Substitutions in a minibinder against a Hyphomicrobiales lyase

The target is a lyase from Hyphomicrobiales: MKLFEAPEGRGPYGIAATPDGEVYFVSLAGSYLARIDRDGGEAEVIEPPTKNQGARRVWSDSQGRLWISEWNSGQVSMCDPRDRSWNAWRVPGDNPRVYAVYVDERDVVWLSDFGGNAIHAFDPRTEKFTTFPKSQEGADVRQINGRKGEVWLPESGADRLVVIRTDRTE

The starting binder is: MKKDGYYIEEYDLSKNDETITFPYDSDSFVEMVIAMVIDLIKKTKKKKLKIKIKDDEVTIRIVK

Folding the sequences together gives this model.
């Protein structure tokens, strides 16, 4: 039996698996992405370009790229682990605080933003954000999940469950 | 409601008798929705869930 020892870091983890079965996690306090080494028990850190970005959650797209919500920097970043390349985009608004991330079947990236009290959809092919402001202050969406045609997001601060239908755009 | 071509449905779980209805496709998805609902209501007073799956439709009802 091999023990897995994560690099030192503080804060909640987000964990995601890529389609090829590799498992990644992020550290909020450590501000890094890491791959779990199934054979050796060590985490392999893939250092992001933005220092102290506050990696909050992680989700894999269909191409095995990792999308990371960045609480401190107000960005969403993408790492392609095949070549360890990074891209990052600032979420619209004055002081975004990005918490949840989910990637739908179209590879559109969904983000919750505590600072702007909004949900953002980001299409990496066009690099365009669409912003869905929440009507109630402090909606506090901490998780986003879904299935084909549907994005589900609980508003823990507003006691509401919201479903965005992506298969009825018109 | 619609926003930039997306259709949005909202369920207010602070109210009694709120009902969430969606098509069944897998146990794992039903479990994910149930977990979201439980997390939302656990800090409220003594709400109960009634869950029904019939004719490939899942109904989750919030009751007190």
């Amino acid at each position: 039996m091999k023990l897995f020892e994560a690099p030192e870091g503080r804060g909640p983890y987000g964990i995601a698996a890529t389609p090829d079965g590799e498992v990644y996690f992020v550290s909020l306090a450590g501000s890094y992405l890491a791959r779990i080494d199934r054979d050796g028990g060590e985490a392999e850190v893939i250092e992001p370009p933005t220092k102290n970005q506050g990696a909050r959650r992680v989700w894999s797209d269909s191409q095995g790229r990792l999308w990371i919500s960045e609480w401190n920097s107000g960005q969403v970043s993408m790492c392609d682990p095949r070549d360890r390349s990074w891209n990052a985009w600032r979420v619209p608004g004055d002081n975004p605080r990005v918490y949840a991330v989910y990637v739908d079947e179209r590879d559109v990236v969904w983000l919750s933003d505590f600072g702007g009290n909004a949900i953002h959809a980001f299409d990496p092919r066009t690099e365009k954000f669409t912003t869905f402001p929440k009507s109630q202050e402090g909606a506090d969406v901490r998780q986003i999940n879904g299935r084909k045609g549907e994005v589900w997001l609980p508003e823990s601060g507003a006691d509401r469950l919201v479903v965005i239908r992506t298969d009825r755009t018109e | 409601m619609k926003k930039d071509g997306y259709y949005i449905e909202e369920y207010d779980l602070s109210k009694n008798d709120e009902t969430i209805t969606f098509p069944y496709d897998s146990d794992s998805f039903v479990e994910m929705v149930i977990a979201m609902v439980i997390d939302l209501i656990k800090k409220t007073k003594k709400k109960k869930l009634k869950i029904k799956i019939k004719d490939d439709e899942v109904t989750i009802r919030i009751v007190k």

All structures and effects on binding described here are computed predictions, not measurements.

1. Does F29L/L40V in the binder weaken its interaction with the target? Result: Yes, the predicted interaction weakens greatly. On the binder's helix, F29 lies against target G146, R147 and W152, whereas leucine reaches only R147. Valine at 40 trades target L161 for D159. Both smaller side chains probably leave hydrophobic surface uncovered. The starting binder remains the working design, which changes only when a mutant improves on it.

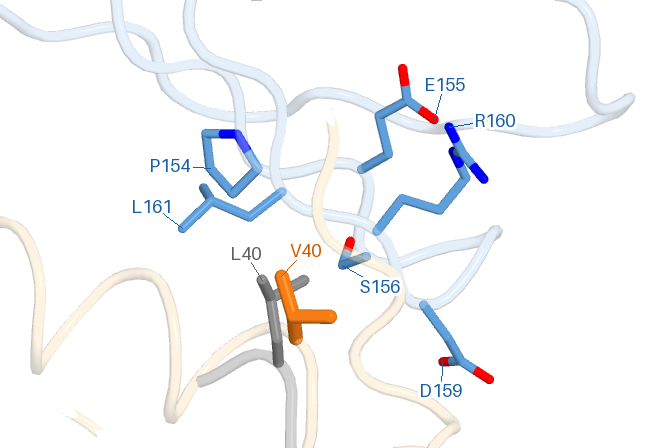
L40V, with the old side chain gray, the new one orange and target residues, including P154, S156, D159 and L161, blue. Here and below, any dashes link polar atoms that lie close in one sampled model; some don't hold up in repeat predictions, and the text doesn't count them.

2. Could E10A/S14Q cost the binder some of its grip? Result: No, the modelled grip stays about as before. Alanine removes a salt bridge from the binder's second strand to target R160, while glutamine in the following loop meets target D159. The bridge seems dispensable, unless the new contact compensates.

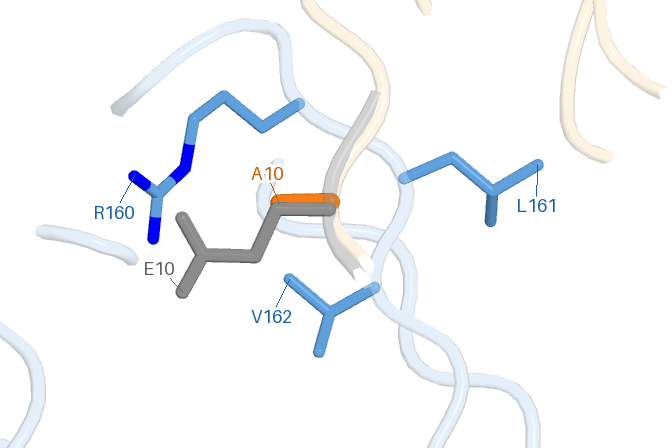
E10A beside target R160, L161 and V162.

3. Is there any binding penalty from Y7Q/F22Y/M36V? Result: Yes, a penalty is predicted. Glutamine keeps the backbone hydrogen bond to target R165, and tyrosine at 22 still meets target W152. The helix's M36 spans target Q143, N145, W152 and P154, but valine retains only P154, making lost reach a likely cause.

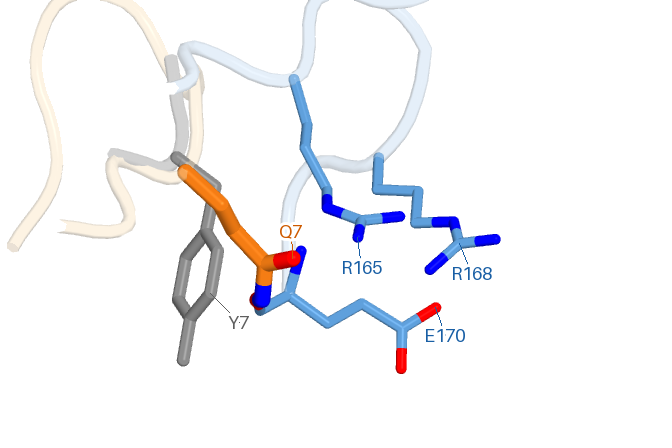
Y7Q with target R165, R168 and E170.

4. Is complex formation favored or disfavored by Y6K/E10V/S14T? Result: Neither; predicted formation is about the same. Lysine gives up the tyrosine's hydrogen bond to target R106 and its contacts with target W110, F132, I164 and T166. Valine touches target R160 without a salt bridge, and threonine meets target D159. The contacts do not explain why these losses cost so little.

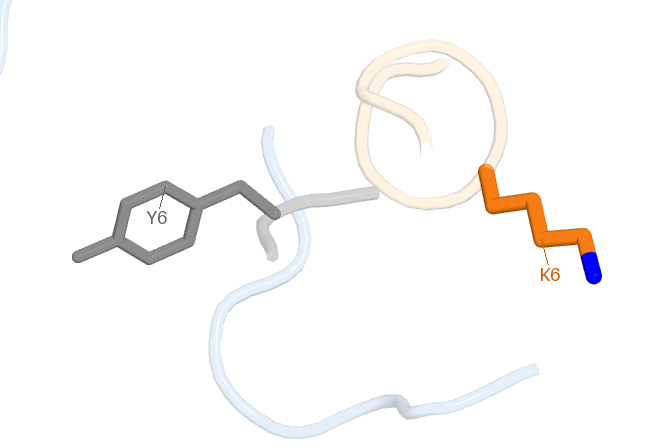
Y6K, with the old binder laid onto the new pose.

5. Does I8E/E9L/K43V weaken the interaction? Result: Yes, it is predicted to weaken. Glutamate at 8 exchanges target F132 for a salt bridge with target K134, but sits near the target's similarly charged E155. Leucine forfeits the bridge to target R165, and valine the hydrogen bond to target S156. Repulsion and lost polar contacts may outweigh the gain.

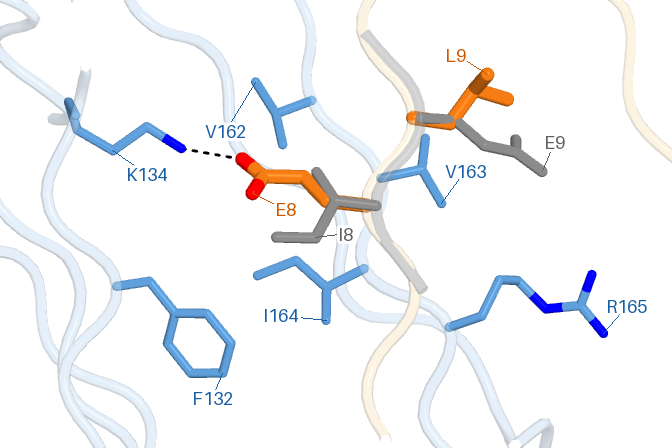
I8E/E9L near target F132, K134, V163 and R165.

6. Could Y6N/L49I loosen the binder's grip? Result: No, the computed grip hardly changes. Asparagine keeps only target F132 and I164 from the tyrosine's neighbors, and binder position 49 makes no lasting target contact either way. Again, the ring at binder position 6 appears optional here.

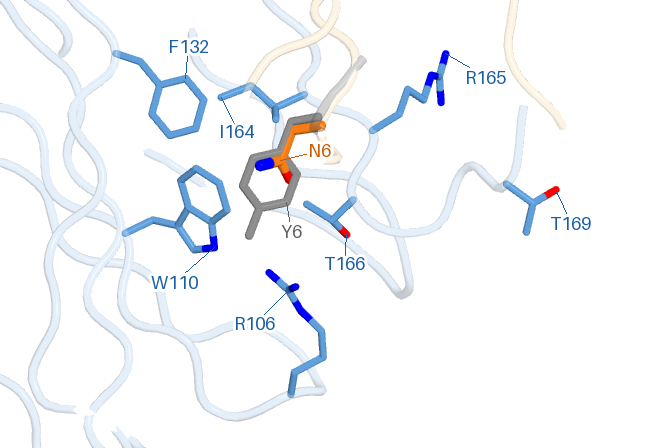
Y6N among target R106, W110, F132 and I164.

7. Does D4E/G5F/D25M carry a binding penalty? Result: Yes, a penalty is expected. In the binder's loops, glutamate leaves target T130 to pair with R106, and phenylalanine meets target E170. Methionine abandons the salt bridge with target R147 for N145, G146 and W152. The lost bridge may matter, but the whole binder also shifts, obscuring the cause.

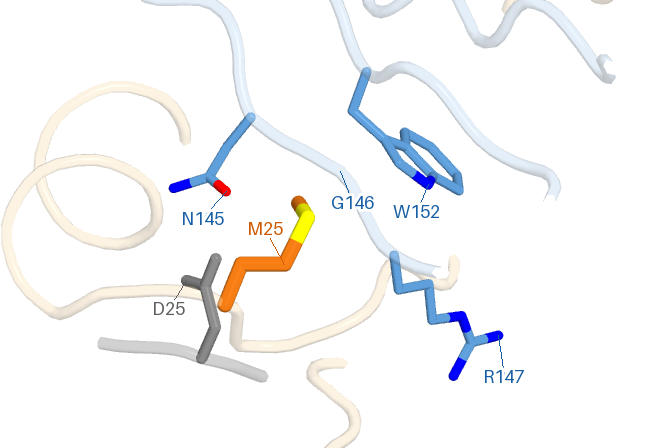
D25M near target N145, G146, R147 and W152, with the old binder laid onto the new pose.

8. Does Y11W/Y24M/F29W favor or disfavor the complex? Result: The complex is predicted to be disfavored. Tryptophan at 11 adds target W152 and V163, tryptophan at 29 adds target N145, and binder position 24 still only grazes target R147. Elsewhere, polar links to target R106 and R165 disappear, so the larger rings may disturb the fit.

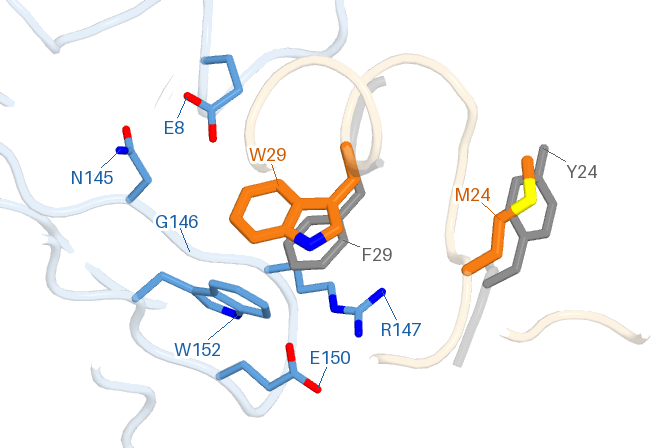
F29W/Y24M with target N145, G146, R147 and W152.

9. Is the interaction weakened by F22D/V37N? Result: Yes, the predicted weakening is severe, and the binder cannot be placed reliably. Beforehand, binder F22 in the third strand rests on target W152, and binder V37 in the helix skims target L161. Polar replacements plausibly disrupt this hydrophobic region or the binder's own fold.

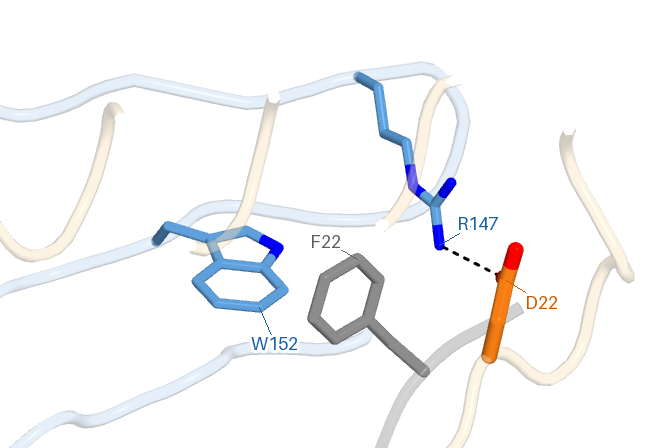
F22D beside target R147 and W152.

10. Could D4N/V33N/M36R cost the binder some grip? Result: Yes, the modelled grip loosens drastically, leaving no trustworthy bound arrangement. Binder D4 originally touches target T130, while V33 and M36 on its helix both cover target W152. An amide and a positive charge probably suit that nonpolar patch poorly.

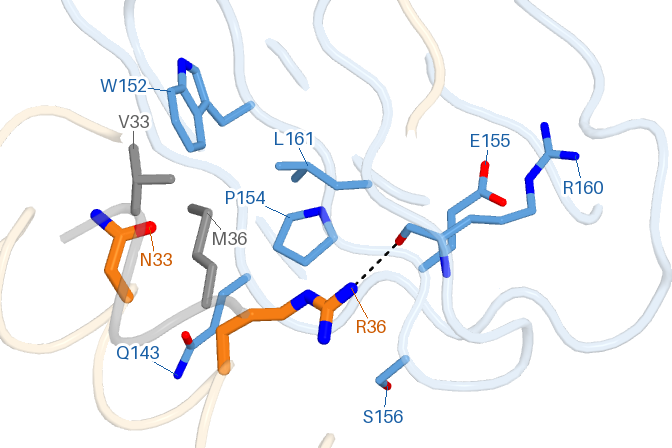
M36R/V33N near target Q143, W152, P154 and L161.

11. Any binding penalty from Y7Q/M36S? Result: Yes, there is a computed penalty. Glutamine preserves backbone pairing with target R165 but loses R168, and serine reaches only target P154. This echoes mutant 3 and suggests that binder position 36 needs length, although both mutants also carry Y7Q.

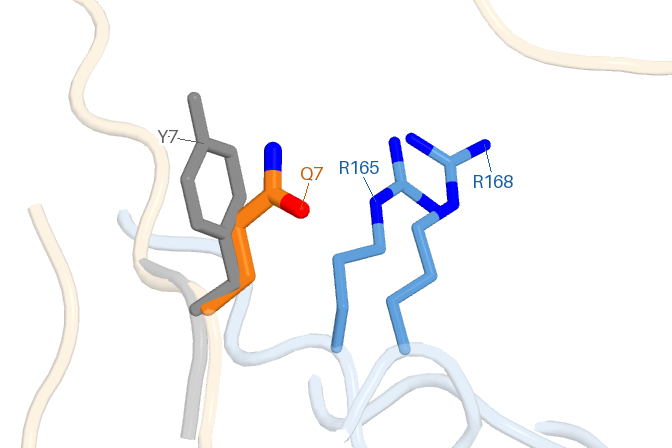
Y7Q beside target R165 and R168.

12. Is complex formation favored or disfavored by Y11I/S14L/V33A? Result: Disfavored, by prediction. Isoleucine keeps the backbone bond to target L161 but loses the tyrosine's packing against it. Leucine meets target D159, and alanine still touches target W152. Binder L13 also loses its backbone bond to target D159, so the end of the strand may be less well anchored.

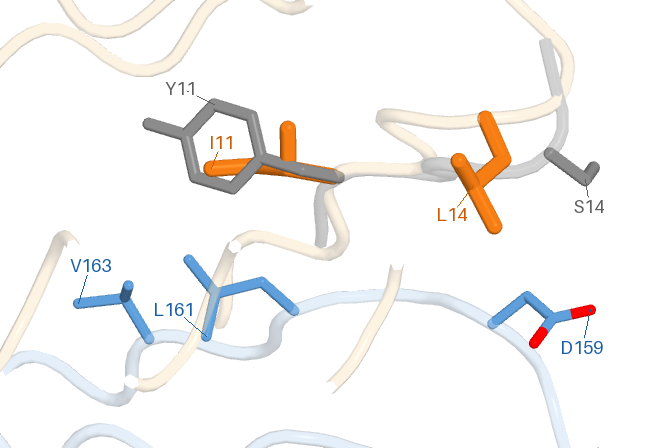
Y11I/S14L with target D159, L161 and V163.

13. Does K3E/L13M weaken the interaction? Result: No, the predicted interaction tightens. Glutamate touches target F132 as lysine does. Methionine keeps the loop's backbone bond to target D159 and also settles against target D159 and R160. Its flexible chain may fit better there, though the charge reversal could contribute too. This mutant becomes the working design.

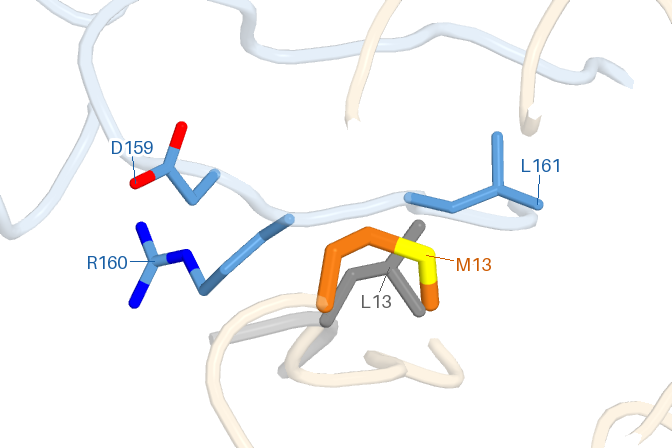
L13M beside target D159, R160 and L161.

14. Could E10V/D25E/L49I cost the new working design some grip? Result: No, the expected grip is much the same. Valine touches target R160 without the salt bridge, again suggesting that this bridge matters little. Glutamate at 25 conserves the charge and the bridge to target R147, while binder position 49 stays off the interface.

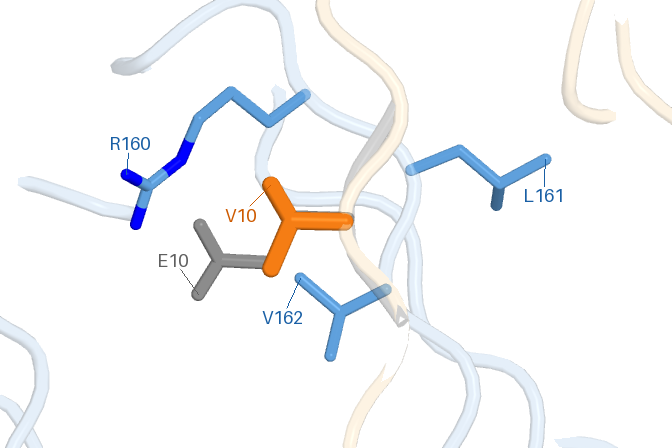
E10V with target R160, L161 and V162.

15. Is there a binding penalty from E3M/I8F/F29L? Result: Yes, a large one is predicted. Methionine retains target F132, and phenylalanine at 8 sits more firmly against target F132 and I164. Leucine at 29, however, loses target G146 and W152, as in mutant 1. The repetition points toward the missing ring.

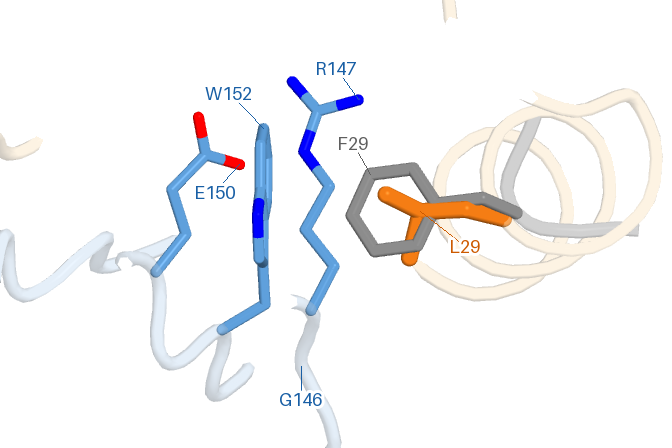
F29L near target G146, R147, E150 and W152.

16. Does D4N/Y7D/T44Y favor or disfavor complex formation? Result: Formation is predicted to be favored. Asparagine adds contact with target F132 and a hydrogen bond to the target's T131 backbone. Aspartate preserves backbone pairing with target R165. Tyrosine reaches from a loop to touch and hydrogen-bond with target D159, which threonine does not engage. Either new anchor may help, and all three substitutions join the working design.

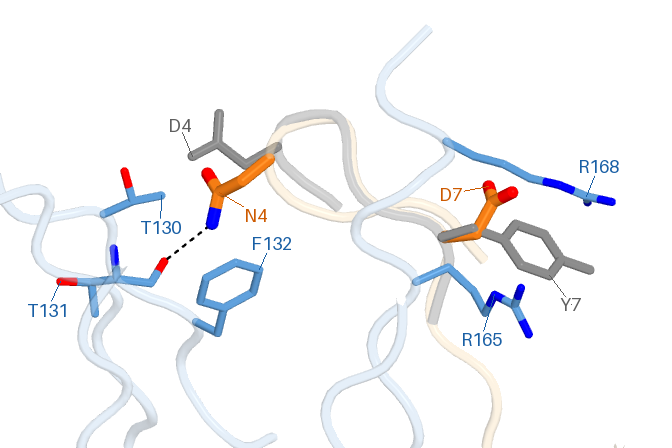
Y7D/D4N with target T130, T131, F132 and R165.

17. Does N4Y/D25Q/F29K weaken the interaction? Result: Yes, the modelled interaction weakens sharply. Tyrosine loses the hydrogen bond to target T131, and glutamine swaps the salt bridge with target R147 for a bond to the target's K148 backbone. Lysine, like leucine at 29, holds only target R147, and its positive charge may also repel that arginine.

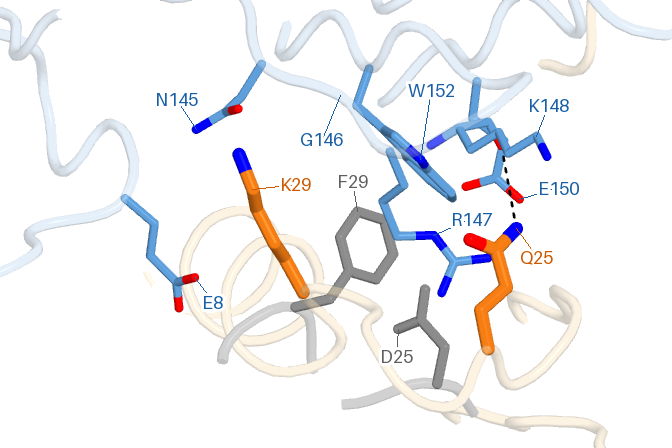
F29K/D25Q near target G146, R147, K148 and W152.

18. Could E3Q/Y6K/P23E loosen the grip? Result: Yes, the predicted grip loosens. Glutamine largely withdraws from target F132, lysine sheds the tyrosine's contacts, and binder N4 loses its bond to target T131. Glutamate keeps the backbone bond to target R147. Since Y6K is tolerated in mutant 4, the cause may be its changed surroundings or the other substitutions.

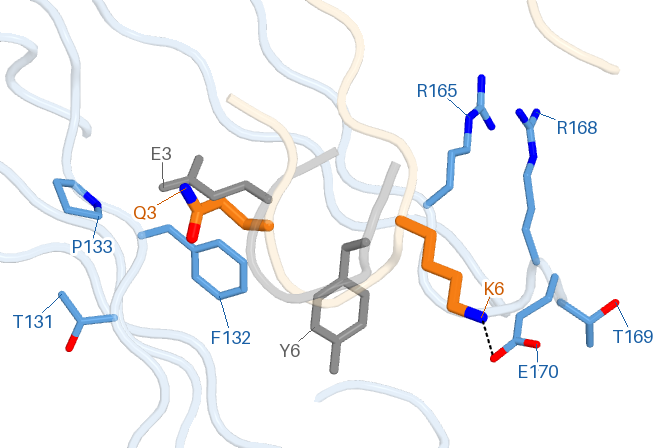
Y6K/E3Q with target T131, F132, R165 and R168.

19. Any binding penalty from M13Y/M36I? Result: Yes, the computed penalty is large. Tyrosine keeps the backbone bond to target D159, but its packing moves from target D159 and R160 to L161. Isoleucine retains target P154 and L161 while losing Q143 and W152. Neither replacement seems to reproduce methionine's flexible fit.

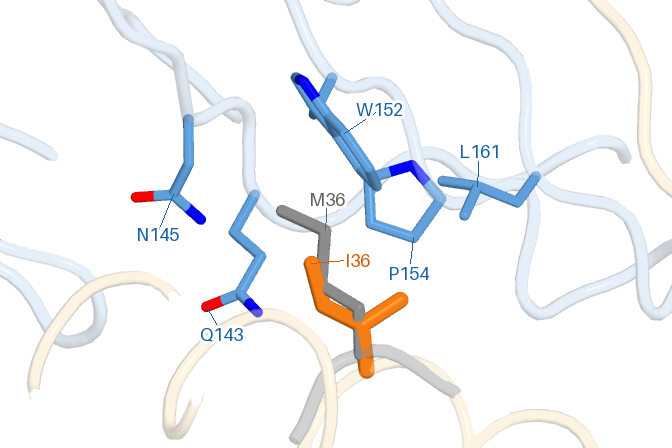
M36I among target Q143, W152, P154 and L161.

The best design is mutant 16, which carries K3E/D4N/Y7D/L13M/T44Y and has a confidently modelled interface, with predicted binding far better than at the start: MKENGYDIEEYDMSKNDETITFPYDSDSFVEMVIAMVIDLIKKYKKKKLKIKIKDDEVTIRIVK

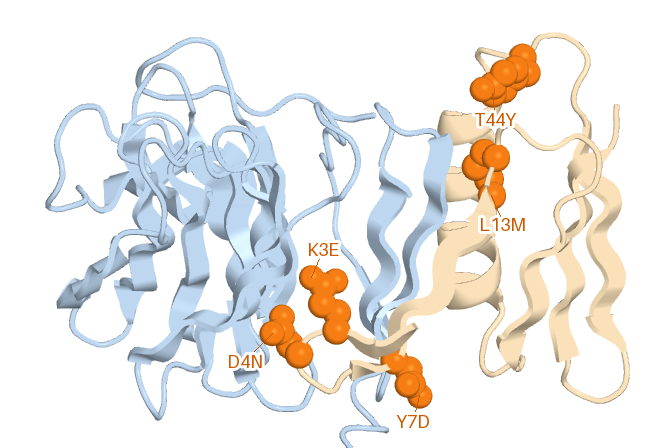
The final complex, with the target pale blue, the binder pale orange and side chains that differ from the start as orange spheres.

For this target, the predictions favor a binder whose backbone, at positions 7, 9, 11 and 13, pairs with target R165, V163, L161 and D159, while hydrophobic side chains surround target W152. Binder F29 and M36 appear central, supported by I20, F22, V33 and, nearby, L40. Position 29 seems to need a phenyl ring and position 36 a long, unbranched, nonpolar chain, though no substitution is tested alone.

Around the binder's edges, the predictions favor an acid at 25 facing target R147, methionine at 13 together with glutamate at 3, and hydrogen-bonding asparagine at 4 and tyrosine at 44 together with aspartate at 7. Binder positions 10 and 49 tolerate the changes tried. The predictions argue against shrinking or enlarging binder F29, shortening binder M36, or placing polar or charged side chains over target W152.